Shaping an antibody against a Ras-associating domain

Our starting design is an antibody Fv, a paired heavy-chain and light-chain variable domain, set against a largely helical and looped face of a Ras-associating domain-containing protein from Ecdysozoa. Every structure and binding effect here is computed, not measured.

The target: MELKVYVDNLPRLISGINRRTTCQEVIYALAHATGKTGRFVLVEKWRTSERSLAPHDKPLELLLKWGEYAQDVQFVLRCLGEHRAPSRASDETNDVPGAGGSAF

The starting design: VH: QVQLVQSGGEVKKPGASVKVSCKASGYTSTNYAISWVRQAPGQGLEWMGWIYLKFGISNYEQKFQGRVTMTTDTSTGTAYMELRSLTSDDTAVYYCARRIIRRISPDSETVTVVWGQGTTVTVSS VL: DIQLTQSPDSLAVSLGERATINCKSSQSLYDSKLKRNVLAWYQQKPGQPPKLLIYWASNRASGVPDRFSGSGSGTDFTLTISSLQAEDVAVYYCQQQAPITSTFGGGTKVDIK

A model of the two together, with the target as the first chain:
Amino acid sequence: MELKVYVDNLPRLISGINRRTTCQEVIYALAHATGKTGRFVLVEKWRTSERSLAPHDKPLELLLKWGEYAQDVQFVLRCLGEHRAPSRASDETNDVPGAGGSAF
Amino acid sequence: QVQLVQSGGEVKKPGASVKVSCKASGYTSTNYAISWVRQAPGQGLEWMGWIYLKFGISNYEQKFQGRVTMTTDTSTGTAYMELRSLTSDDTAVYYCARRIIRRISPDSETVTVVWGQGTTVTVSS
Amino acid sequence: DIQLTQSPDSLAVSLGERATINCKSSQSLYDSKLKRNVLAWYQQKPGQPPKLLIYWASNRASGVPDRFSGSGSGTDFTLTISSLQAEDVAVYYCQQQAPITSTFGGGTKVDIK
């Protein structure tokens, strides 16, 4: 199965996904394929409504929750910016939980 | 123009199963969901569930959990609804339907709903 | 589960007069993800599939005459036919279209008095 994710406003197809695939796994696949570095989050969009997704969220299960509206849902890879290079694991675990993204 | 074409009517005995097909004509994308709705003679509309064709993910109304299976054939763009362990209470017209949301401006959308022609299932001994 | 209660069960209205149909939901139909009241109205004539009239509580579907209007929010919704025509004799259904599940109201039969 393939999931479309927008990276820099260009669509990218991620193959080999299933119902258990996590947002973290999608972010890692996109970072590897594009060579991008930094902190990223997947964003769920429907019209003007946006929601940042947690690393453990599962994109196909989120589409189930959208029901018949799922066809208009977009996933976007968004850079949270490079606030600093990772220094230690403890510093990274103390980051704001709401940022939600995965570092590369 | 999207049209939904359903399989023909069927007569079944109690305890049997029925499998109804629904195929979109004139458009081959599978990036959408199909709802299944039934209507017993002289009765109202009853939502059964839906399936997202591209990923084969579905959700069933609680009443039908364990008796209904919704599937897809993505190569043909066909959705299927199978209802098992039929009783006379399952005699109905079965519809597939698709909601289409089209953006006409950044702040405006239109909604249409396309219905299949219906499939009559009769369950009698 | 969200229950929809339509009233009245049947309604007889003179040609050119106003018909009013109510739909009450057991829970609010405002969906915060969609930012919409996810309530639709359908017309159904014998032997035909339903026809969408109103979506998201108040939006008239394409090709639907101006005499049809929807109003309401939260739990209380109304379909109004401002001037009943002969071709409007039908059964009318409300439907809640929440993302995960859906339900229909019991229907309202509209006849000419």
């Amino acid at each position: 199965m393939e999931l479309k994710v927008y990276v820099d406003n260009l669509p990218r197809l991620i193959s080999g996904i299933n119902r258990r695939t996590t947002c973290q796994e999608v972010i890692y696949a996109l970072a590897h394929a594009t060579g991008k570095t930094g902190r990223f989050v997947l964003v769920e969009k429907w019209r003007t409504s946006e929601r940042s997704l947690a690393p453990h969220d599962k994109p196909l299960e989120l589409l189930l929750k959208w029901g018949e509206y799922a066809q208009d849902v977009q996933f976007v890879l968004r850079c949270l910016g490079e606030h600093r290079a990772p220094s230690r694991a403890s510093d990274e675990t103390n980051d704001v939980p709401g940022a939600g993204g995965s570092a590369f | 123009q999207v049209q939904l074409v359903q399989s023909g009517g069927e007569v079944k005995k109690p305890g049997a199963s029925v499998k109804v097909s629904c195929k979109a004509s004139g458009y081959t994308s599978t990036n959408y969901a199909i709802s299944w709705v039934r209507q017993a003679p002289g009765q109202g509309l009853e939502w059964m569930g839906w399936i997202y064709l591209k990923f084969g993910i579905s959700n069933y109304e609680q009443k039908f959990q364990g008796r209904v299976t919704m599937t897809t054939d993505t190569s043909t763009g066909t959705a299927y609804m199978e209802l098992r362990s039929l009783t006379s209470d399952d005699t109905a017209v079965y519809y597939c339907a698709r909601r289409i949301i089209r953006r006409i401006s950044p702040d405006s959308e239109t909604v249409t709903v396309v219905w299949g022609q219906g499939t009559t299932v009769t369950v009698s001994s | 589960d969200i229950q929809l209660t339509q009233s009245p069960d049947s309604l007889a209205v003179s040609l050119g007069e106003r018909a009013t149909i109510n739909c009450k939901s057991s829970q609010s139909l405002y969906d915060s993800k969609l930012k919409r009241n996810v309530l639709a109205w359908y017309q159904q004539k014998p032997g035909q599939p339903p026809k969408l009239l109103i979506y998201w509580a108040s939006n008239r579907a394409s090709g639907v005459p101006d005499r049809f209007s929807g109003s309401g929010s939260g739990t209380d919704f109304t379909l109004t036919i401002s001037s009943l025509q002969a071709e409007d004799v039908a059964v009318y259904y409300c439907q809640q279209q929440a993302p995960i599940t859906s339900t229909f109201g019991g229907g309202t039969k509209v006849d000419i008095k």

Numbering runs sequentially along each chain. The target's Gly67–Tyr69 loop sits between the two antibody chains, with its Glu68 paired to heavy-chain Arg99. Heavy-chain CDR-H2 covers the target's Leu60, Leu63 and Leu64, CDR-H3 reaches its Arg47, and the light chain rests on its Trp46, Trp66 and Tyr69. Each candidate is built on, and compared with, the best design so far, the current lead.

Consider heavy-chain R99Q and D107W, both in CDR-H3. Do they raise, lower or preserve predicted binding? They lower it. Arg99 had formed a salt bridge with the target's Glu68, and Asp107 a backbone hydrogen bond with its Arg47. The candidate cannot be placed reliably, so lost charge and added bulk are only suspects.

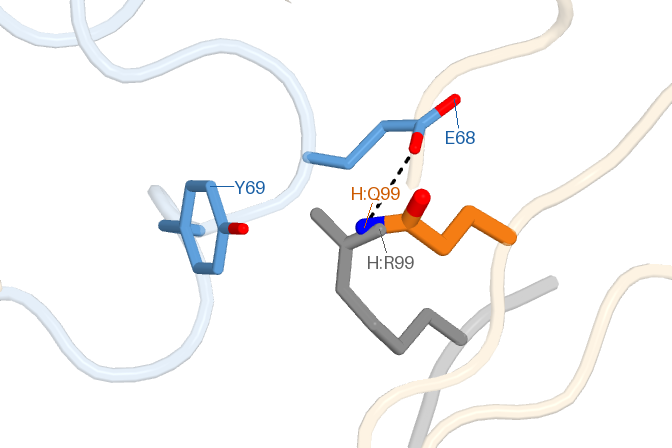
Heavy-chain R99Q by target Glu68 and Tyr69, with old side chains gray, new ones orange and target residues blue in all close-ups. These views use one predicted model apiece and draw its polar contacts as dashes; the text counts only contacts that most of the models share.

How would you characterise heavy-chain S58G with R103M? Predicted binding is greatly improved, and this becomes the current lead. Position 58 only grazes the target's Leu64 either way. Met103 packs against the target's Arg47, which Arg103 only brushed, and heavy-chain Trp47 replaces Ser35 as a hydrogen-bond partner for target Glu68. A neutral neighbour may suit the target's arginine here, but neither mutation is tested alone.

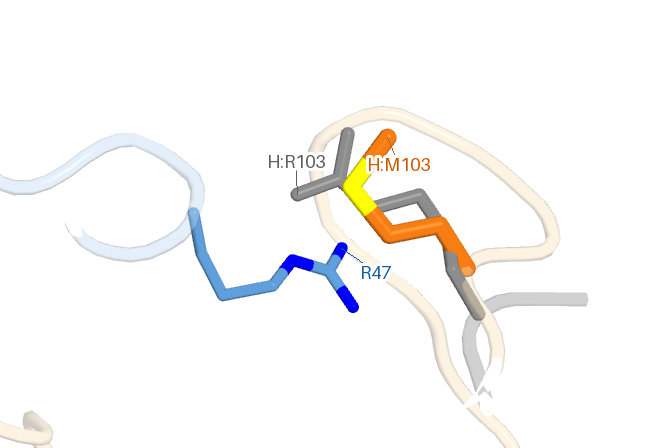
Heavy-chain R103M beside target Arg47.

If we make heavy-chain R99G and light-chain A98G, do we lose affinity? Yes, predicted affinity falls sharply, and no dependable pose emerges. Ala98 hardly met the target's Tyr69, whereas Arg99 engaged its Glu68, Tyr69 and Gln71. Losing the arginine is the likelier cause, though two glycines could also loosen the loops.

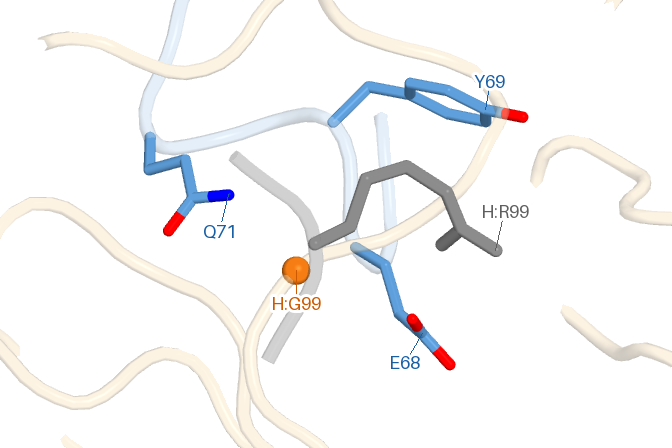
Heavy-chain R99G, laid onto the earlier pose, with target Glu68, Tyr69 and Gln71.

Take heavy-chain M103R with light-chain L34I and Q97N. Does predicted binding rise, fall or hold? It falls a long way. Ile34 keeps leucine's three aromatic partners, but the shorter Asn97 loses the packing and backbone hydrogen bond with the target's Tyr69. In this pose Arg103 also puts positive charge near the target's Arg47. Either could contribute.

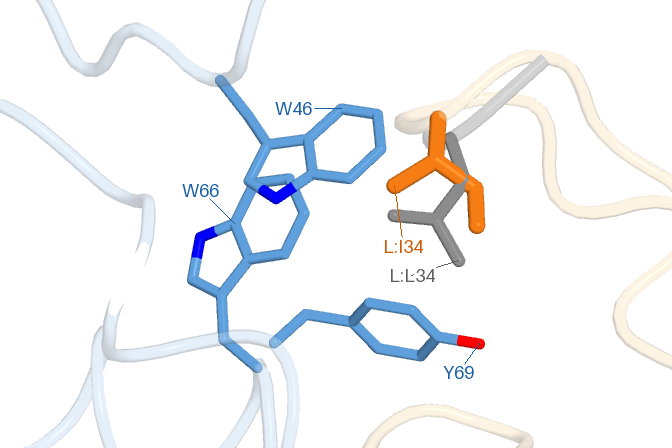
Light-chain L34I among target Trp46, Trp66 and Tyr69.

What do you expect of heavy-chain S35R and I101L? Predicted binding is impaired. Arg35 gains a salt bridge to the target's Glu68, but heavy-chain Trp47 loses its hydrogen bond there. Leu101 keeps target Asp72 while releasing Tyr69, and CDR-H2 gives up some leucine contacts. The new charge pair apparently fails to repay the disturbance.

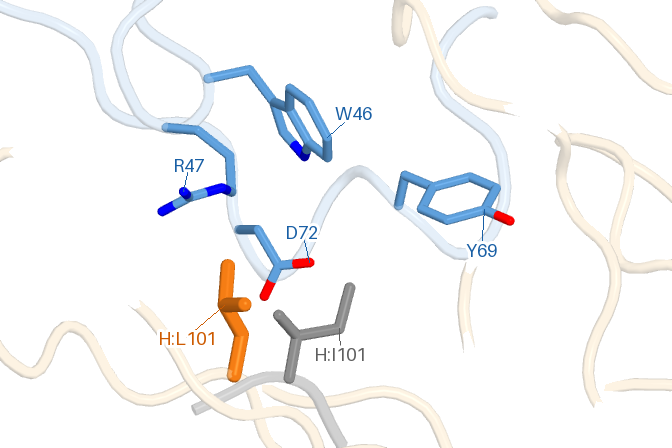
Heavy-chain I101L with target Trp46, Arg47, Tyr69 and Asp72.

Do heavy-chain N31I and S35G with light-chain P99Y cost us affinity? Yes, the predicted loss is large, and the pose is uncertain. Asn31 and Ser35 had only faint contacts. Pro99 packed on the target's Trp66 and Tyr69 and bonded backbone to backbone with its Gly67 and Glu68, so a bulky tyrosine may spoil a close fit.

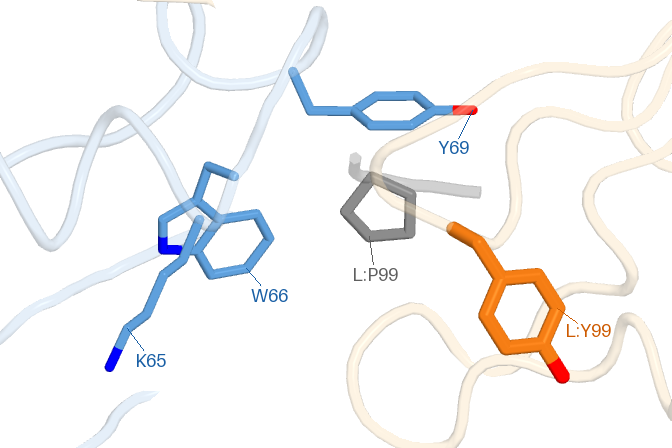
Light-chain P99Y, laid onto the earlier pose, with target Lys65, Trp66 and Tyr69.

Consider heavy-chain A33S and F55Y. Is predicted binding raised, lowered or preserved? It is about preserved, so the current lead stays. Tyr55 retains the packing on the target's Met1, Leu60 and Leu63 and adds a hydrogen bond to its Glu2 backbone. Ser33 keeps the bond to target Gln71 but stops packing on Glu68. Gain and loss may cancel, or both may matter little.

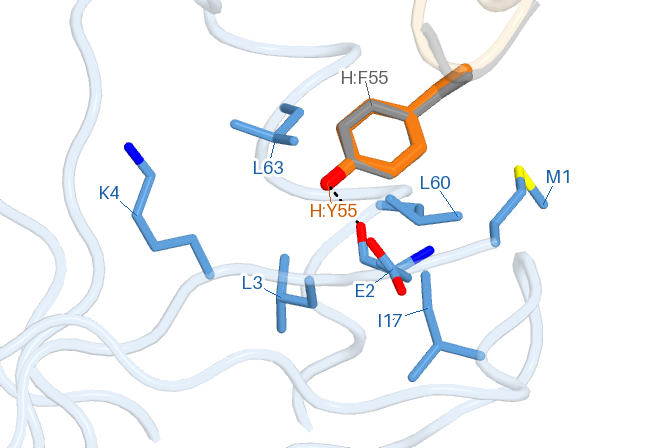
Heavy-chain F55Y with target Met1, Glu2, Leu60, Leu63 and their neighbours.

How would you describe heavy-chain A33V with M103R? Predicted binding is improved, and both are carried forward. Val33 keeps alanine's contacts and adds packing on the target's Gln71, plausibly filling spare room. Heavy-chain Ser35 regains its bond to target Glu68, and light-chain Trp56 settles on target Trp46. Arg103 now has no steady contact, so methionine there is evidently dispensable.

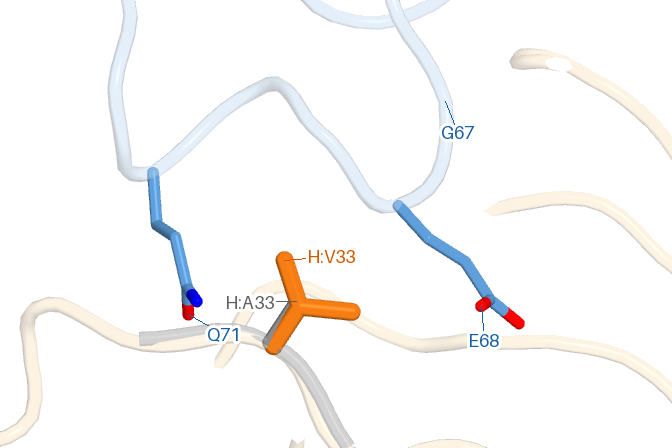
Heavy-chain A33V with target Gly67, Glu68 and Gln71.

If we make heavy-chain Y32L, F55E and S108Q, do we lose affinity? Yes, it is predicted to drop steeply. Positions 32 and 108 were marginal, but Phe55 covered the target's Met1, Leu60 and Leu63, which Glu55 merely skims. Charge probably suits that greasy patch poorly. The pose also shifts, breaking hydrogen bonds to target Glu2 and Ser49.

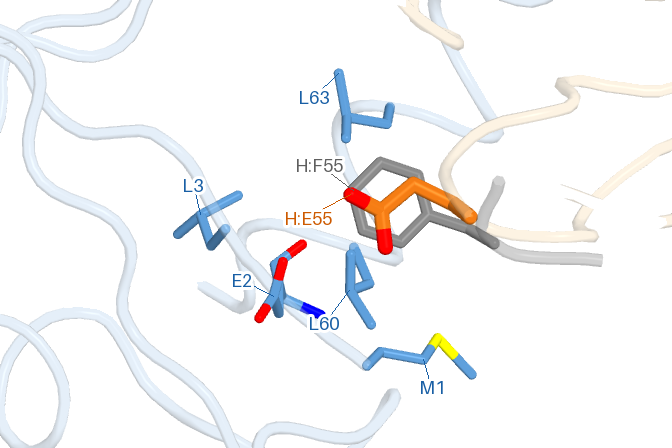
Heavy-chain F55E with target Met1, Glu2, Leu3, Leu60 and Leu63.

Now take heavy-chain Y32Q with light-chain K33T and W56S. Which way does predicted binding go? Far down. Gln32 loses a faint touch on the target's Gln71, Thr33 gives up the bond to its Ser49 and most contact with Trp66, and Ser56 leaves its Trp46. The pose moves, perhaps because small side chains cannot brace against the two tryptophans.

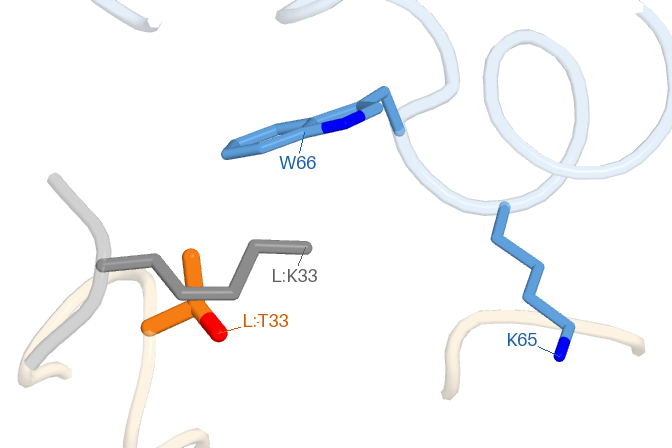
Light-chain K33T beside target Lys65 and Trp66.

How would you characterise heavy-chain F55W with E109P? Predicted binding is severely impaired, with no trustworthy pose to inspect. Tryptophan may be too large for the patch Phe55 occupied. Proline removes Glu109's salt bridge to the target's Arg47 and may distort CDR-H3. We cannot separate these possibilities.

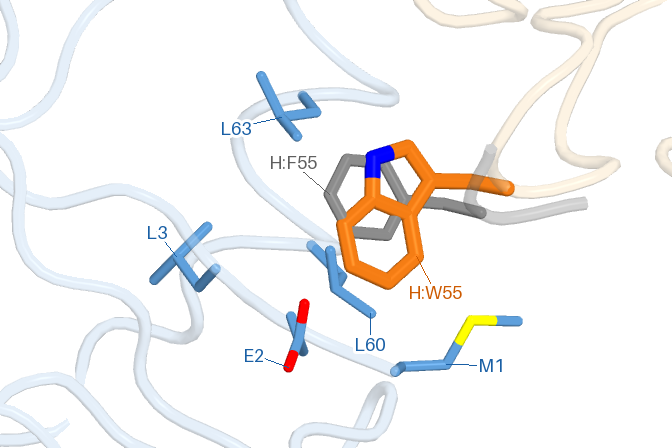
Heavy-chain F55W with target Met1, Glu2, Leu3, Leu60 and Leu63.

Do we lose affinity with heavy-chain K54A and E109D? No, predicted affinity is roughly kept, and the current lead stands. Asp109, shorter but still acidic, maintains the packing and salt bridge with the target's Arg47. Ala54 forfeits lysine's hydrogen bond to the target's Glu2 backbone, which seems expendable.

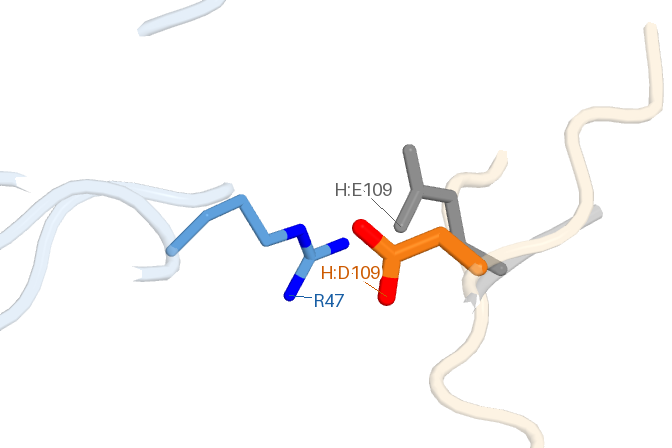
Heavy-chain E109D beside target Arg47.

Consider heavy-chain P106M and D107V. Do they raise, lower or preserve predicted binding? They more or less preserve it, and are not kept. Pro106 only brushed the target's Thr48, while Met106 makes a backbone hydrogen bond with its Arg47. Position 107 stays peripheral, suggesting that this stretch of CDR-H3 contributes little.

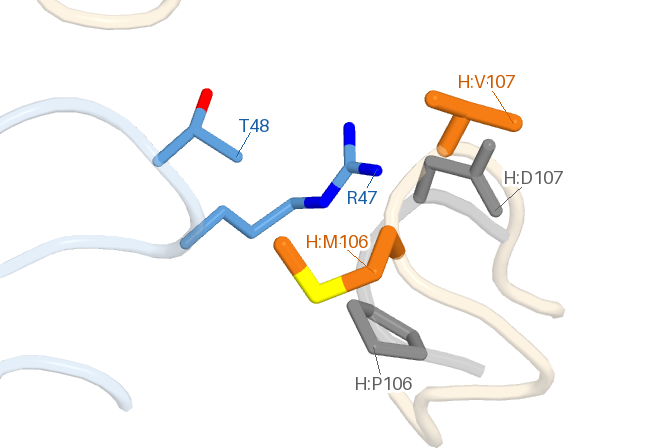
Heavy-chain P106M and D107V near target Arg47 and Thr48.

What do you make of heavy-chain Y52H with S108T? Predicted binding is impaired. Tyr52 packed against the target's Ala70 and Gln71, which the smaller histidine scarcely reaches. Thr108 loses only a glancing contact with target Arg47, so the ring is the likelier explanation.

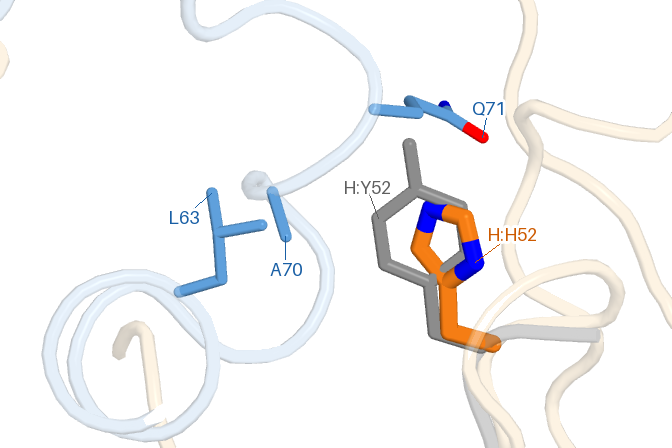
Heavy-chain Y52H with target Leu63, Ala70 and Gln71.

If we make heavy-chain Y32F and F55Y with light-chain K33R, does affinity suffer? No, the prediction is about level, and the current lead remains. Phe32 packs more closely on the target's Gln71, Tyr55 again bonds to its Glu2 backbone, and Arg33 adds a bond to its Lys65 backbone. Light-chain Ile100, however, lets go of that lysine. Extra contacts need not add up to a gain.

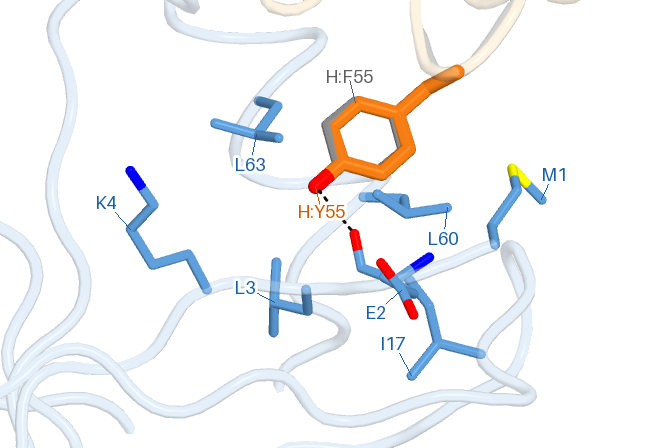
Heavy-chain F55Y with target Met1, Glu2, Leu60, Leu63 and their neighbours.

Consider heavy-chain G58S and V111M with light-chain L34I. Does predicted binding rise, fall or hold? It rises, and all three are kept. Ser58 still grazes the target's Leu64, position 111 has no steady contact before or after, and Ile34 meets the same aromatic residues. Heavy-chain Arg99 shifts its packing from target Tyr69 to Glu68, while contacts with target Gln71 and Asp72 thin out. The contacts do not explain the gain.

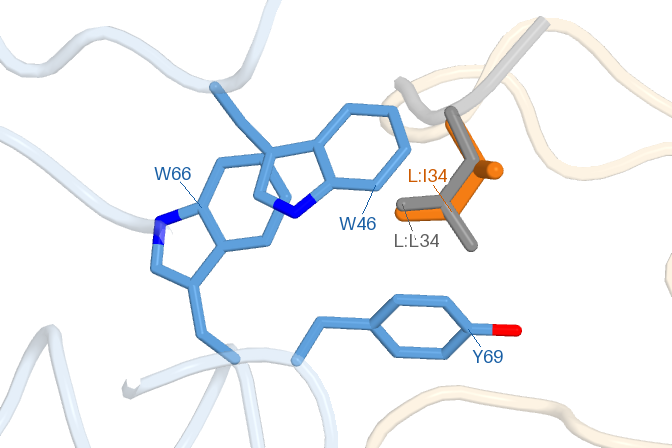
Light-chain L34I among target Trp46, Trp66 and Tyr69.

That candidate is the best overall, with a confidently modelled interface and far better predicted binding than the start. Positions 58 and 103 have reverted, leaving heavy-chain A33V and V111M and light-chain L34I.

The final design: VH: QVQLVQSGGEVKKPGASVKVSCKASGYTSTNYVISWVRQAPGQGLEWMGWIYLKFGISNYEQKFQGRVTMTTDTSTGTAYMELRSLTSDDTAVYYCARRIIRRISPDSETMTVVWGQGTTVTVSS VL: DIQLTQSPDSLAVSLGERATINCKSSQSLYDSKIKRNVLAWYQQKPGQPPKLLIYWASNRASGVPDRFSGSGSGTDFTLTISSLQAEDVAVYYCQQQAPITSTFGGGTKVDIK

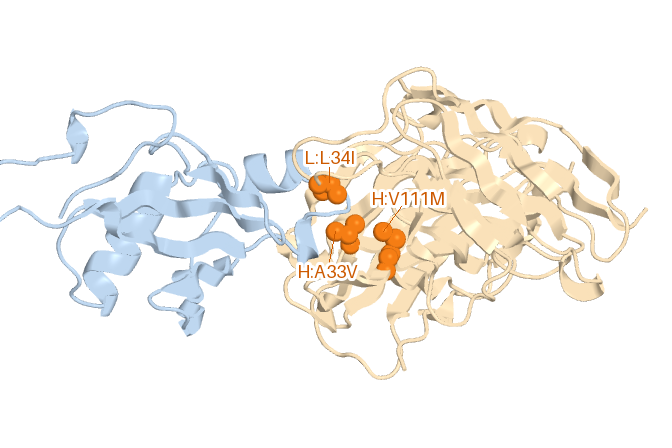
The final complex, target pale blue and binder pale orange, with side chains that differ from the start as orange spheres.

So what does this target want? Bearing in mind that mutations always came in groups, the predictions favor surrounding its Glu68 with heavy-chain Arg99 for charge, Ser35 and Trp47 for hydrogen bonds, and Val33 and Trp50 for packing. They favor phenylalanine or tyrosine at heavy-chain 55 over the target's Met1, Leu60 and Leu63, tyrosine at heavy-chain 52, and an acid at heavy-chain 109 near target Arg47.

For the target's Trp46, Trp66 and Tyr69, they favor a light chain with a long basic residue at 33, leucine or isoleucine at 34, and Trp56, Gln97 and Pro99. They argue against replacing heavy-chain Arg99 or light-chain Pro99, crowding Glu68 with another arginine, putting an acid or oversized ring on the leucine patch, and shrinking the side chains that meet the target's aromatic rings.